# Side-chain swaps in a minibinder against a STAS/SEC14 domain protein

The target is a STAS/SEC14 domain-containing protein from Chloroflexota, possibly a single domain of it, and the binder is a 94-residue minibinder. All structures and binding outcomes here come from computational prediction, and none has been measured in the laboratory.

Target sequence: MGCEISWYIPGRVVKAEFSGDINLQEAEAASELATQFIQSGEPPLVHLLADATKLERFPTNLNLLNRSASKHLWQPKLGWTIVISTNSTTRFISGIITQVARVRFRMFPTYSEGLNFLADQDSTLRDIIANMSTVATE

Starting design: SKEKKAEIKEVLLKLMDALDKFDNAMESAEEGGPEDFKEAKDKLKQLKKLFKQRYNLVKDSDDPFDDPEEWKKDFEEFVKEREEYIEELEEEAN

The predicted pose of the binder on its target:
């Protein structure tokens, strides 16, 4: 179990789903793949939905993590980064990395809250997200 | 405002370095004795100082990318867990 990168909304929202113990190599591979998804997405902005609800452990060497596994945060096309988590350590660490990168960033305990926020911030996604709410995805 | 943003970023970079140094000290404390426990506590104190500096810079700002009160709660819980763990290591070593 590791990190899976996929389209949550094709061309518009990338999902990174973390589970179990994530090592630095897995984090680096995830960042590289997320970068590719963002680059291939539709202009002007591609958002990132990071599901950390099943994350158990991750690397805590932040300088190394920032150098090796943050490429996706520097992509000009990256819009909002939404982290789904209730874990205080995950939220604290995520906050440092994203704030150093000065990425648009928020954390929520549920998909529904995160998607509602995104719809408020990017009106072009409002109808798409509303249609998804009739099919519970969280 | 531009000078304040640069100051915030500088403190964030120092915070990242301080956390790495704290993690290294914690690894040593898990394997070591009293001097290692003291070092871990000292690094955690430095981390708390830097977090407070950052918090004081942003608490009055209208920064759309940051929720300083929510993040402060996350930090406080992070610290509490580590302080309790260091105390456990000390008790087991004695």
């Amino acid at each position: 179990m590791g990190c899976e990168i996929s389209w949550y909304i094709p061309g518009r929202v990338v999902k990174a789903e973390f589970s179990g113990d994530i090592n630095l190599q897995e984090a680096e591979a995830a960042s590289e793949l997320a970068t590719q998804f963002i680059q291939s997405g539709e202009p002007p902005l591609v958002h990132l939905l990071a599901d950390a609800t099943k994350l158990e452990r991750f690397p805590t060497n932040l300088n190394l993590l920032n150098r090796s596994a943050s490429k996706h945060l520097w992509q000009p096309k990256l819009g909002w980064t939404i982290v789904i988590s209730t874990n205080s350590t995950t939220r604290f660490i995520s906050g440092i990395i994203t704030q150093v990168a000065r990425v648009r960033f928020r954390m929520f305990p549920t998909y529904s809250e995160g998607l509602n926020f995104l719809a408020d911030q990017d009106s072009t996604l409002r109808d798409i997200i509303a249609n998804m709410s009739t099919v519970a995805t969280e | 405002s531009k000078e304040k943003k640069a100051e915030i970023k500088e403190v964030l970079l120092k915070l990242m370095d301080a956390l790495d140094k704290f993690d290294n000290a914690m690894e040593s404390a898990e394997e070591g004795g009293p001097e290692d426990f003291k070092e871990a506590k000292d690094k955690l104190k430095q981390l708390k100082k830097l977090f407070k500096q950052r918090y004081n810079l942003v608490k009055d700002s209208d920064d759309p990318f940051d929720d300083p009160e929510e993040w402060k709660k996350d930090f406080e819980e992070f610290v509490k867990e580590r302080e309790e763990y260091i105390e456990e290591l000390e008790e087991e070593a004695n």

The binder meets the target with three helices and a loop. Its first helix lays Leu12, Leu13, Met16 and Leu19 across a largely nonpolar surface that includes target Leu62, Ile93, Ile96 and Val100, while binder Asp20 hydrogen-bonds to target Leu62 and Asn63. From the second helix, Phe51 touches target Phe92 and Arg54 bonds to target Gln99.

The third helix brings Trp71, Phe75 and Phe78 against target Phe92, and pairs Glu70 and Asp74 with target Arg91. The binder's loop around Phe65 lies near target Arg104 and Arg106.

Each mutant carries one swap and is compared with the parent sequence, the highest-ranked design at that point.

## 1. Tyrosine in place of Lys9

Tyrosine in place of Lys9, in the binder's first helix, is predicted to be beneficial. The lysine only grazes target Val100, whereas the tyrosine rests against Val100 and Arg102 and hydrogen-bonds to the Val100 backbone. Binder Lys5 also loses its proximity to the like-charged Arg102. A neutral ring probably suits this partly nonpolar, partly cationic spot better than another positive charge. The mutant becomes the parent sequence.

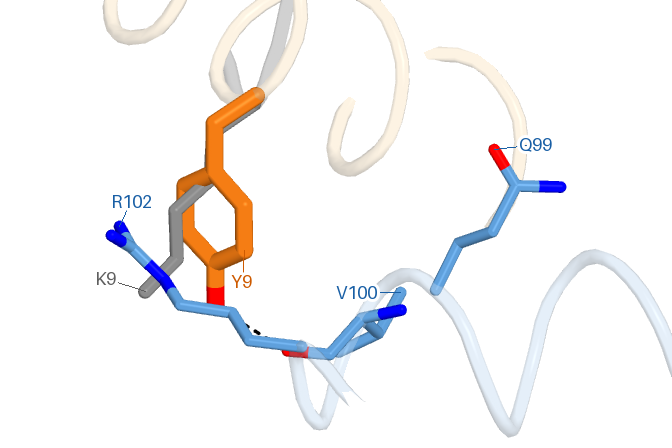
Tyrosine (orange) in place of binder Lys9 (gray), with target Gln99, Val100 and Arg102 (blue). Dashes in these pictures mark polar contacts in a single prediction; the text follows the consensus of the predictions, so the two can differ.

## 2. Phenylalanine in place of Trp71

With phenylalanine in place of Trp71, in the third helix, the modelled interface deteriorates. Tryptophan covers target Phe92, Gly95, Ile96 and Gln99 and hydrogen-bonds to the backbone at Arg91 and Phe92. Phenylalanine keeps most of that packing, but misses Gln99 and has no donor to replace the indole NH. Aromatic character alone appears insufficient, and Trp71 stays.

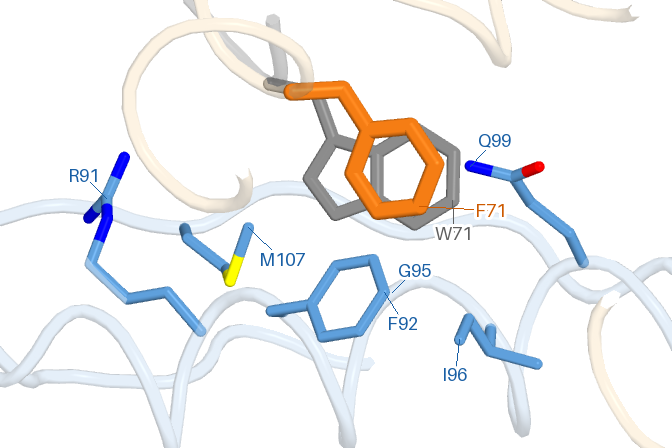
Phenylalanine in place of binder Trp71, with target Arg91, Phe92, Gly95, Ile96 and Gln99.

## 3. Tyrosine in place of Arg54

Tyrosine in place of Arg54, in the second helix, is disfavored by the calculation. Both side chains hydrogen-bond to target Gln99, and the mutant even adds contacts from binder Phe65 to target Val103 and from binder Glu81 to target Ser88. However, binder Trp71 loses its backbone bonds, so the cost may be indirect.

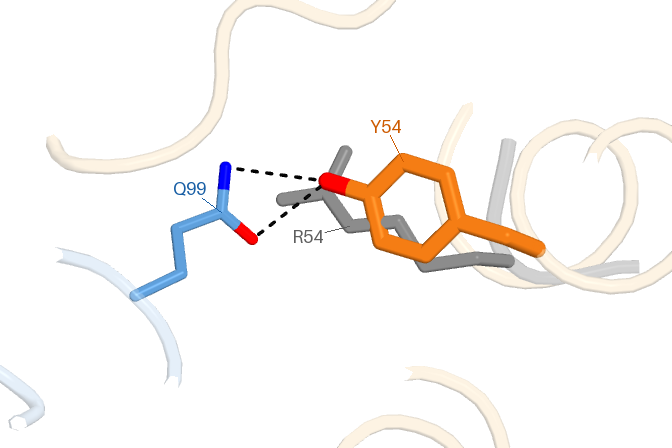
Tyrosine in place of binder Arg54, beside target Gln99.

## 4. Serine in place of Asp20

Serine in place of Asp20, in the first helix, comes out far behind in the prediction. Aspartate lies against target Asn61 and Leu62 and hydrogen-bonds to the backbone of Leu62 and Asn63, as well as to the Asn63 side chain. Serine hardly reaches them. A carboxylate can accept from several donors at once, which a short hydroxyl presumably cannot match.

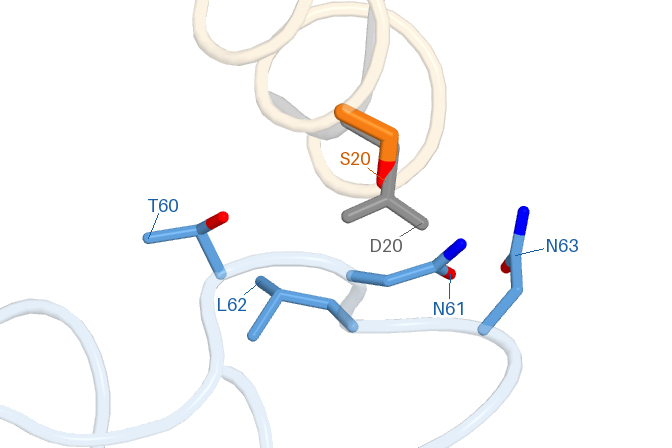
Serine in place of binder Asp20, with target Thr60, Asn61, Leu62 and Asn63.

## 5. Glutamine in place of Trp71

Glutamine in place of the binder's Trp71 is predicted to be strongly deleterious. Its amide finds a hydrogen bond to target Gln99, but the backbone bonds and all the packing along that target helix disappear. Glycine has no side chain, so target Gly95 probably leaves a hollow that a broad ring fills better than a slender polar group.

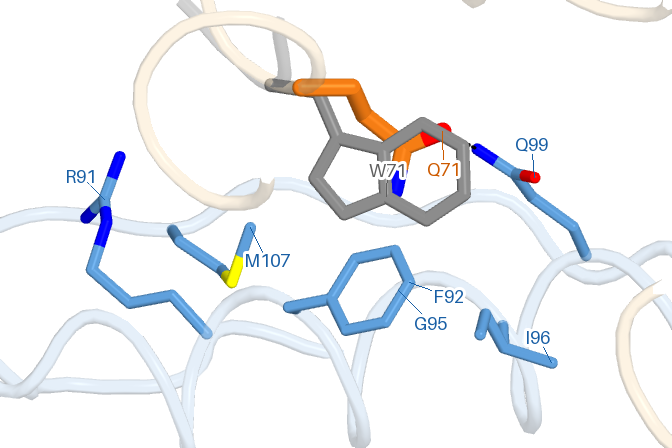
Glutamine in place of binder Trp71, with target Phe92, Gly95, Ile96 and Gln99.

## 6. Methionine in place of Arg82

The calculation strongly disfavors methionine in place of Arg82, in the third helix. Arginine hydrogen-bonds to target Thr89, while methionine makes no lasting contact with the target. Binder Leu19 also leaves target Phe92, and binder Trp71 gives up part of its hold. The arginine may help seat the binder as a whole.

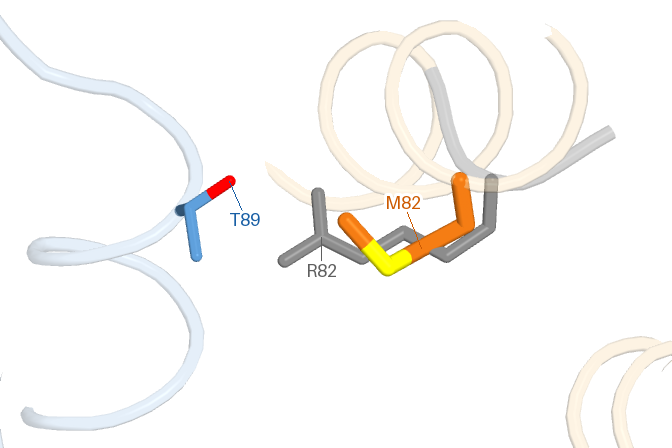
Methionine in place of binder Arg82, beside target Thr89.

## 7. Histidine in place of Asp20

When histidine stands in place of the binder's Asp20, the modelled interface deteriorates sharply. The ring touches target Asn61 but reproduces none of the bonds to Leu62 and Asn63, and binder Trp71 loses its backbone bonds too. Together with the serine mutant, this suggests that the site needs the shape and charge of a carboxylate, beyond mere polarity.

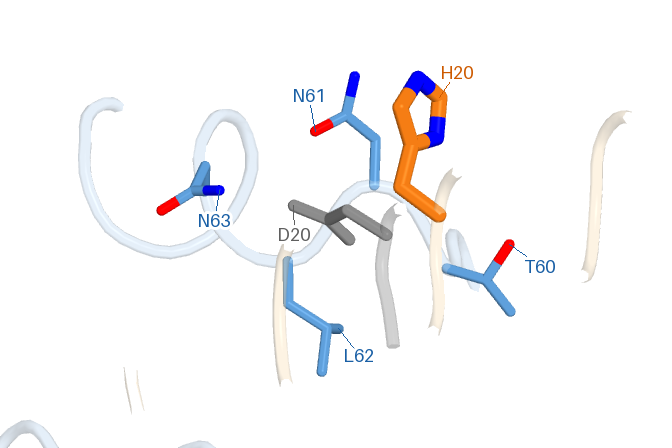
Histidine in place of binder Asp20, with target Asn61, Leu62 and Asn63.

## 8. Glutamate in place of Asp74

Glutamate in place of Asp74, in the third helix, falls far behind in the prediction. Aspartate sits against target Ser88 and Arg91 and forms a salt bridge with the latter. The mutant cannot be placed on the target with confidence, so its contacts offer no explanation. Since the charge is unchanged, the extra methylene may be hard to accommodate.

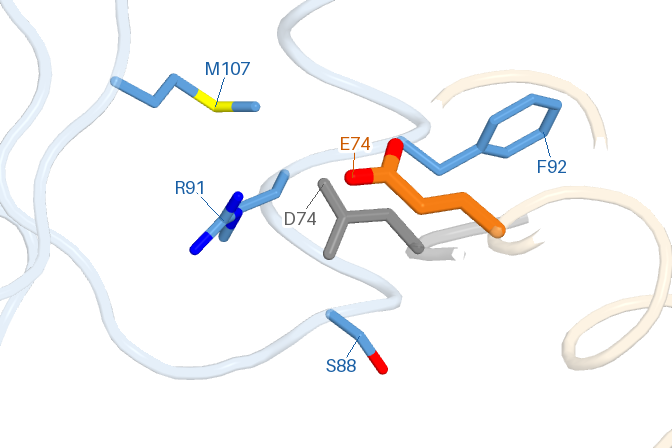
Glutamate in place of binder Asp74, with target Ser88, Arg91 and Phe92.

## 9. Alanine in place of Leu12

Alanine in place of Leu12, in the first helix, is predicted to be deleterious. Leucine nestles against target Gln99 and Val100, which alanine only skims. Binder Arg54 gains packing against Gln99, but binder Tyr9 loses its bond to the Val100 backbone. Leucine's bulk likely both covers the target and supports its neighbor.

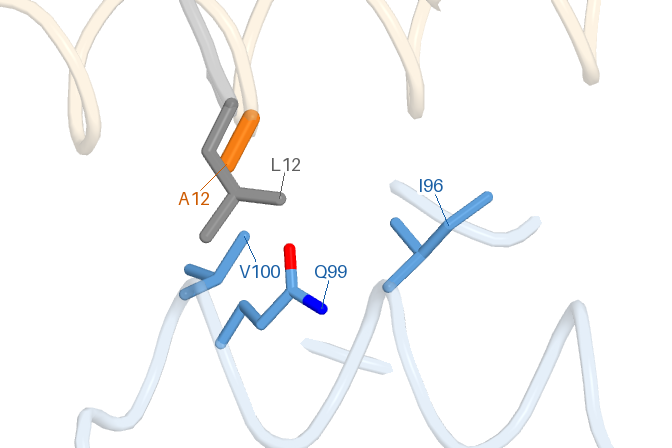
Alanine in place of binder Leu12, with target Ile96, Gln99 and Val100.

## 10. Leucine in place of Trp71

Leucine in place of the binder's Trp71 is heavily disfavored by the calculation. It keeps no stable contact where the indole spans target Phe92 to Gln99, and binder Tyr9 loses its backbone bond to target Val100. Although hydrophobic, leucine apparently lacks the necessary reach and flat surface, and it cannot hydrogen-bond through its side chain.

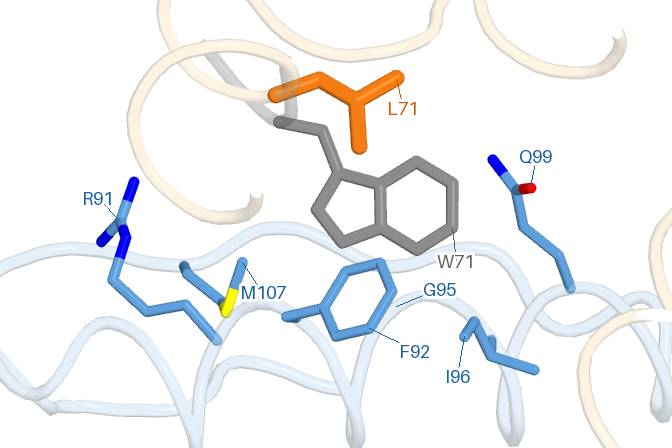
Leucine in place of binder Trp71, with target Phe92, Gly95, Ile96 and Gln99.

## 11. Serine in place of Trp71

With serine in place of the binder's Trp71, the mutant comes out far behind in the prediction. Neither the packing around target Gly95 nor the bonds to the Arg91 and Phe92 backbone survive. Serine does carry a donor, but probably on too short a side chain to reach the target.

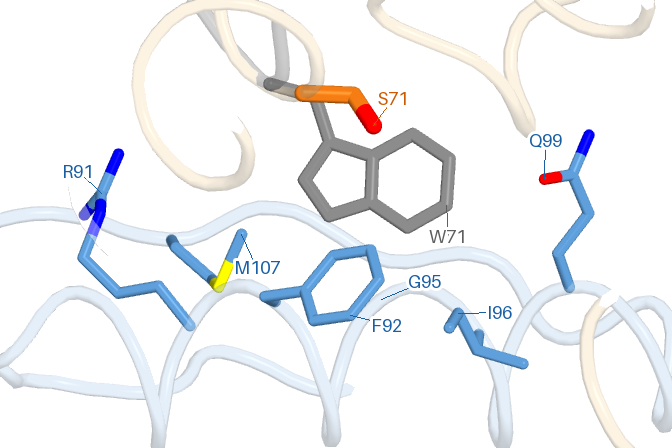
Serine in place of binder Trp71, with target Arg91, Phe92, Gly95 and Ile96.

## 12. Glutamate in place of Phe65

The modelled interface deteriorates with glutamate in place of Phe65, in the binder's loop. Phenylalanine leans on target Arg104, and its backbone hydrogen-bonds to Arg106. Glutamate merely brushes the stretch from Val103 to Arg106 and forms no salt bridge despite the nearby arginines. Ring packing seems more useful here than complementary charge.

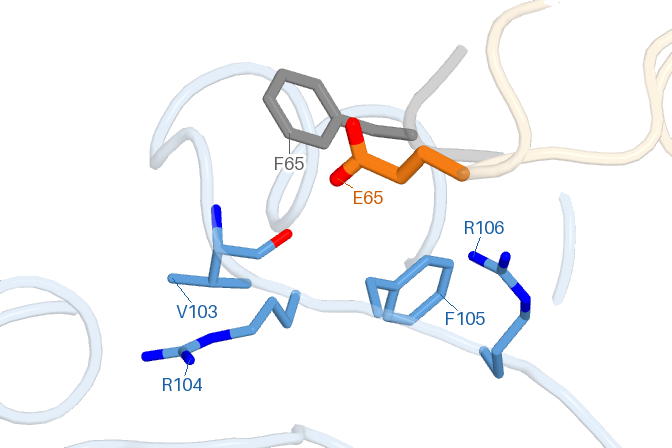
Glutamate in place of binder Phe65, with target Val103, Arg104, Phe105 and Arg106.

## 13. Tyrosine in place of Phe51

Tyrosine in place of Phe51, in the second helix, is predicted to be highly deleterious. The original ring meets target Phe92, but tyrosine does not hold that contact. Binder Trp71 loses its backbone bonds, and binder Tyr9 leaves target Arg102. The added hydroxyl may find neither room nor a partner in the aromatic cluster around Phe92.

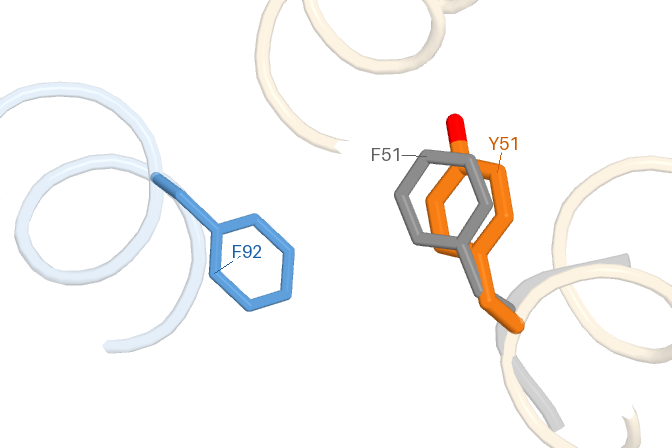
Tyrosine in place of binder Phe51, beside target Phe92.

## 14. Leucine in place of Met16

Leucine in place of Met16, in the first helix, comes out behind in the prediction. Both touch target Leu62, Asn63, Ile96 and Val100, so the local contacts do not explain the result. Binder Trp71, however, loses its backbone bonds and its contact with target Gly95. A branched side chain may shift the fit where flexible methionine adapts.

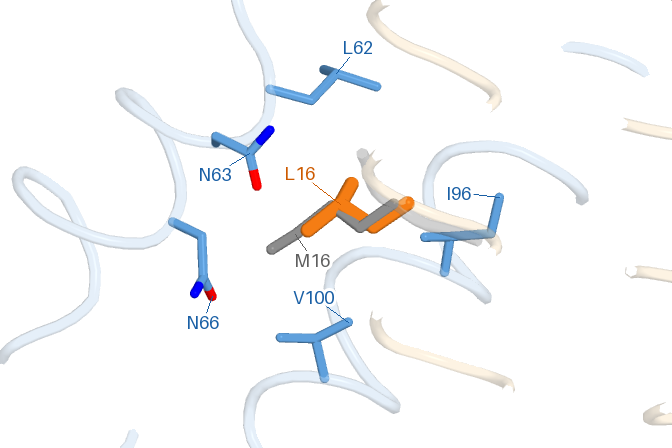
Leucine in place of binder Met16, with target Leu62, Asn63, Ile96 and Val100.

## 15. Alanine in place of Arg54

The calculation disfavors alanine in place of the binder's Arg54. The bond to target Gln99 vanishes, and binder Tyr9 and Trp71 each lose a backbone bond. Tyrosine at position 54 keeps the Gln99 bond and also falls behind, so arginine probably contributes something more, perhaps by steadying the surroundings of Trp71.

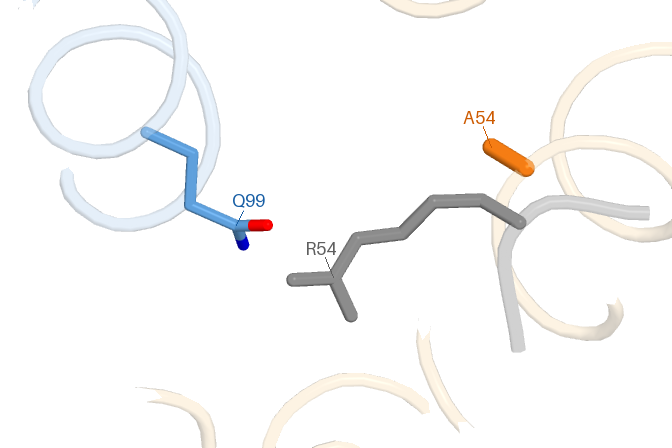
Alanine in place of binder Arg54, beside target Gln99.

## 16. Tyrosine in place of Leu19

With tyrosine in place of Leu19, in the first helix, the modelled interface improves. Leucine touches target Leu62, Phe92 and Ile93, while tyrosine keeps Leu62 and Ile93 and adds no new partner. The contacts therefore do not account for the gain, though the larger ring may cover these nonpolar residues more fully. This mutant, carrying Tyr9 and Tyr19, becomes the parent sequence.

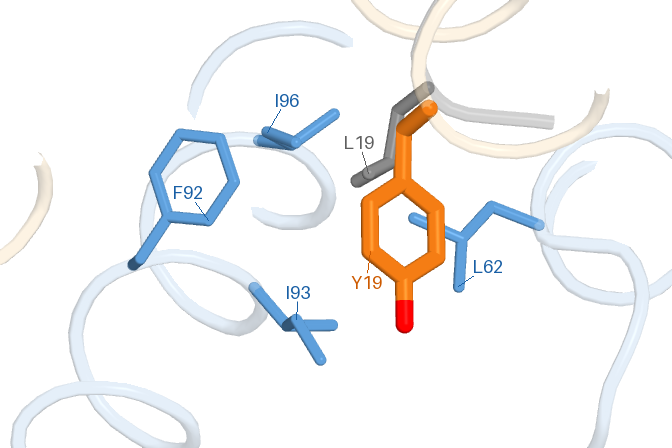
Tyrosine in place of binder Leu19, with target Leu62, Phe92, Ile93 and Ile96.

## 17. Phenylalanine in place of Trp71, with Tyr19 present

In the new parent sequence, phenylalanine in place of Trp71 is strongly disfavored by the calculation. Again the ring keeps target Phe92, Gly95 and Ile96 but forfeits Gln99 and the backbone bonds. Binder Asp23 gains a bond to target Thr60, yet binder Tyr9 and Met16 loosen their hold on target Val100, and binder Glu81 loses target Thr89. These wider losses may explain why the penalty is larger than before.

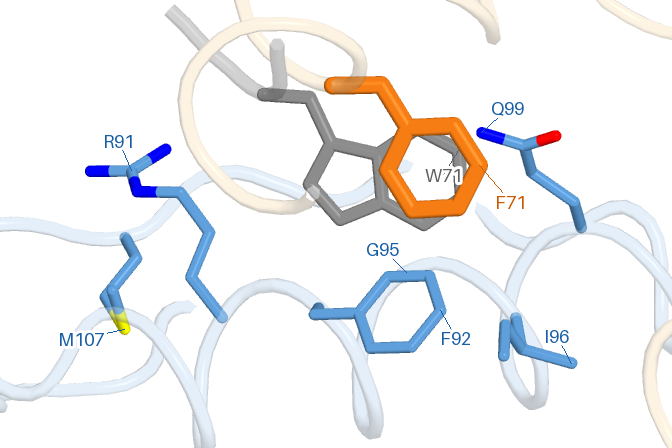
Phenylalanine in place of binder Trp71, with target Arg91, Phe92, Gly95, Ile96 and Gln99.

## 18. Tryptophan in place of Phe65

Tryptophan in place of the binder's Phe65 is predicted to be neutral. In this parent sequence, phenylalanine lies against target Gln99 and Phe105. Tryptophan instead meets Val103 and Arg104, with a backbone hydrogen bond to Arg106. The loop seems to accommodate either ring, trading one set of contacts for another, and Phe65 is retained.

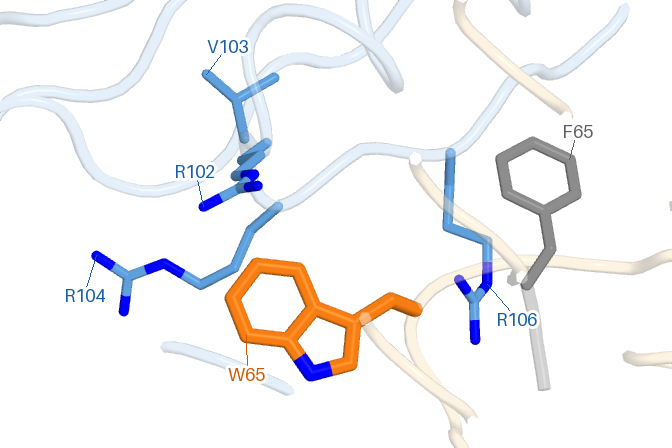
Tryptophan in place of binder Phe65, with the old binder laid onto the new pose and target Val103, Arg104 and Arg106 drawn.

## The final design and what the target wants

The best design carries tyrosine in place of both Lys9 and Leu19. It comes out far ahead of the starting design in the prediction, and its interface is modelled with confidence.

Final design: SKEKKAEIYEVLLKLMDAYDKFDNAMESAEEGGPEDFKEAKDKLKQLKKLFKQRYNLVKDSDDPFDDPEEWKKDFEEFVKEREEYIEELEEEAN

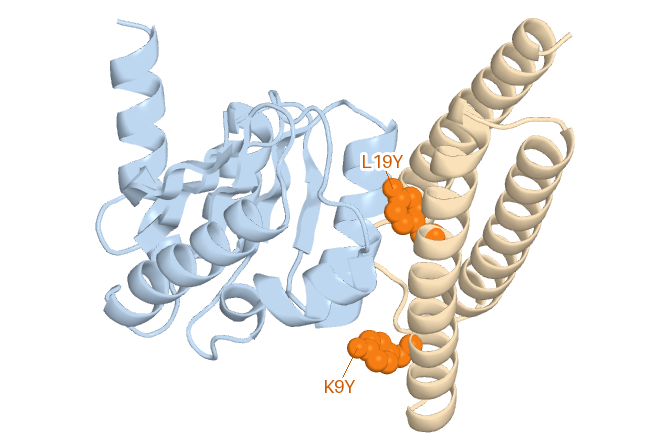
The whole final complex, with the target pale blue, the binder pale orange and the changed side chains, Tyr9 and Tyr19, as orange spheres.

The predictions favor a binder that covers the target's helical face from Phe92 to Val100 and secures it with hydrogen bonds to the target backbone. At the center they favor tryptophan at binder position 71, the only residue tried there that supplies both broad packing and backbone bonds. Binder Phe51 is preferred against target Phe92, with Leu12 and Met16 filling in around target Val100. Tyrosine is favored at binder position 9, beside target Val100 and Arg102, and at 19, over target Leu62 and Ile93. Binder position 65 accepts phenylalanine or tryptophan.

Among the binder's polar residues, the predictions favor Asp20 facing target Leu62 and Asn63, Asp74 facing target Arg91, and Arg54 facing target Gln99. Binder Arg82 is preferred to methionine, although in the final model it is Glu81 that bonds to target Thr89.

The calculation disfavors shrinking binder positions 12, 54 or 71, replacing the carboxylate at 20, and putting an acid at 65. It also warns against seemingly mild swaps, namely a hydroxyl at 51, branching at 16 or a longer acid at 74, where the predicted fit appears to depend on exact shape.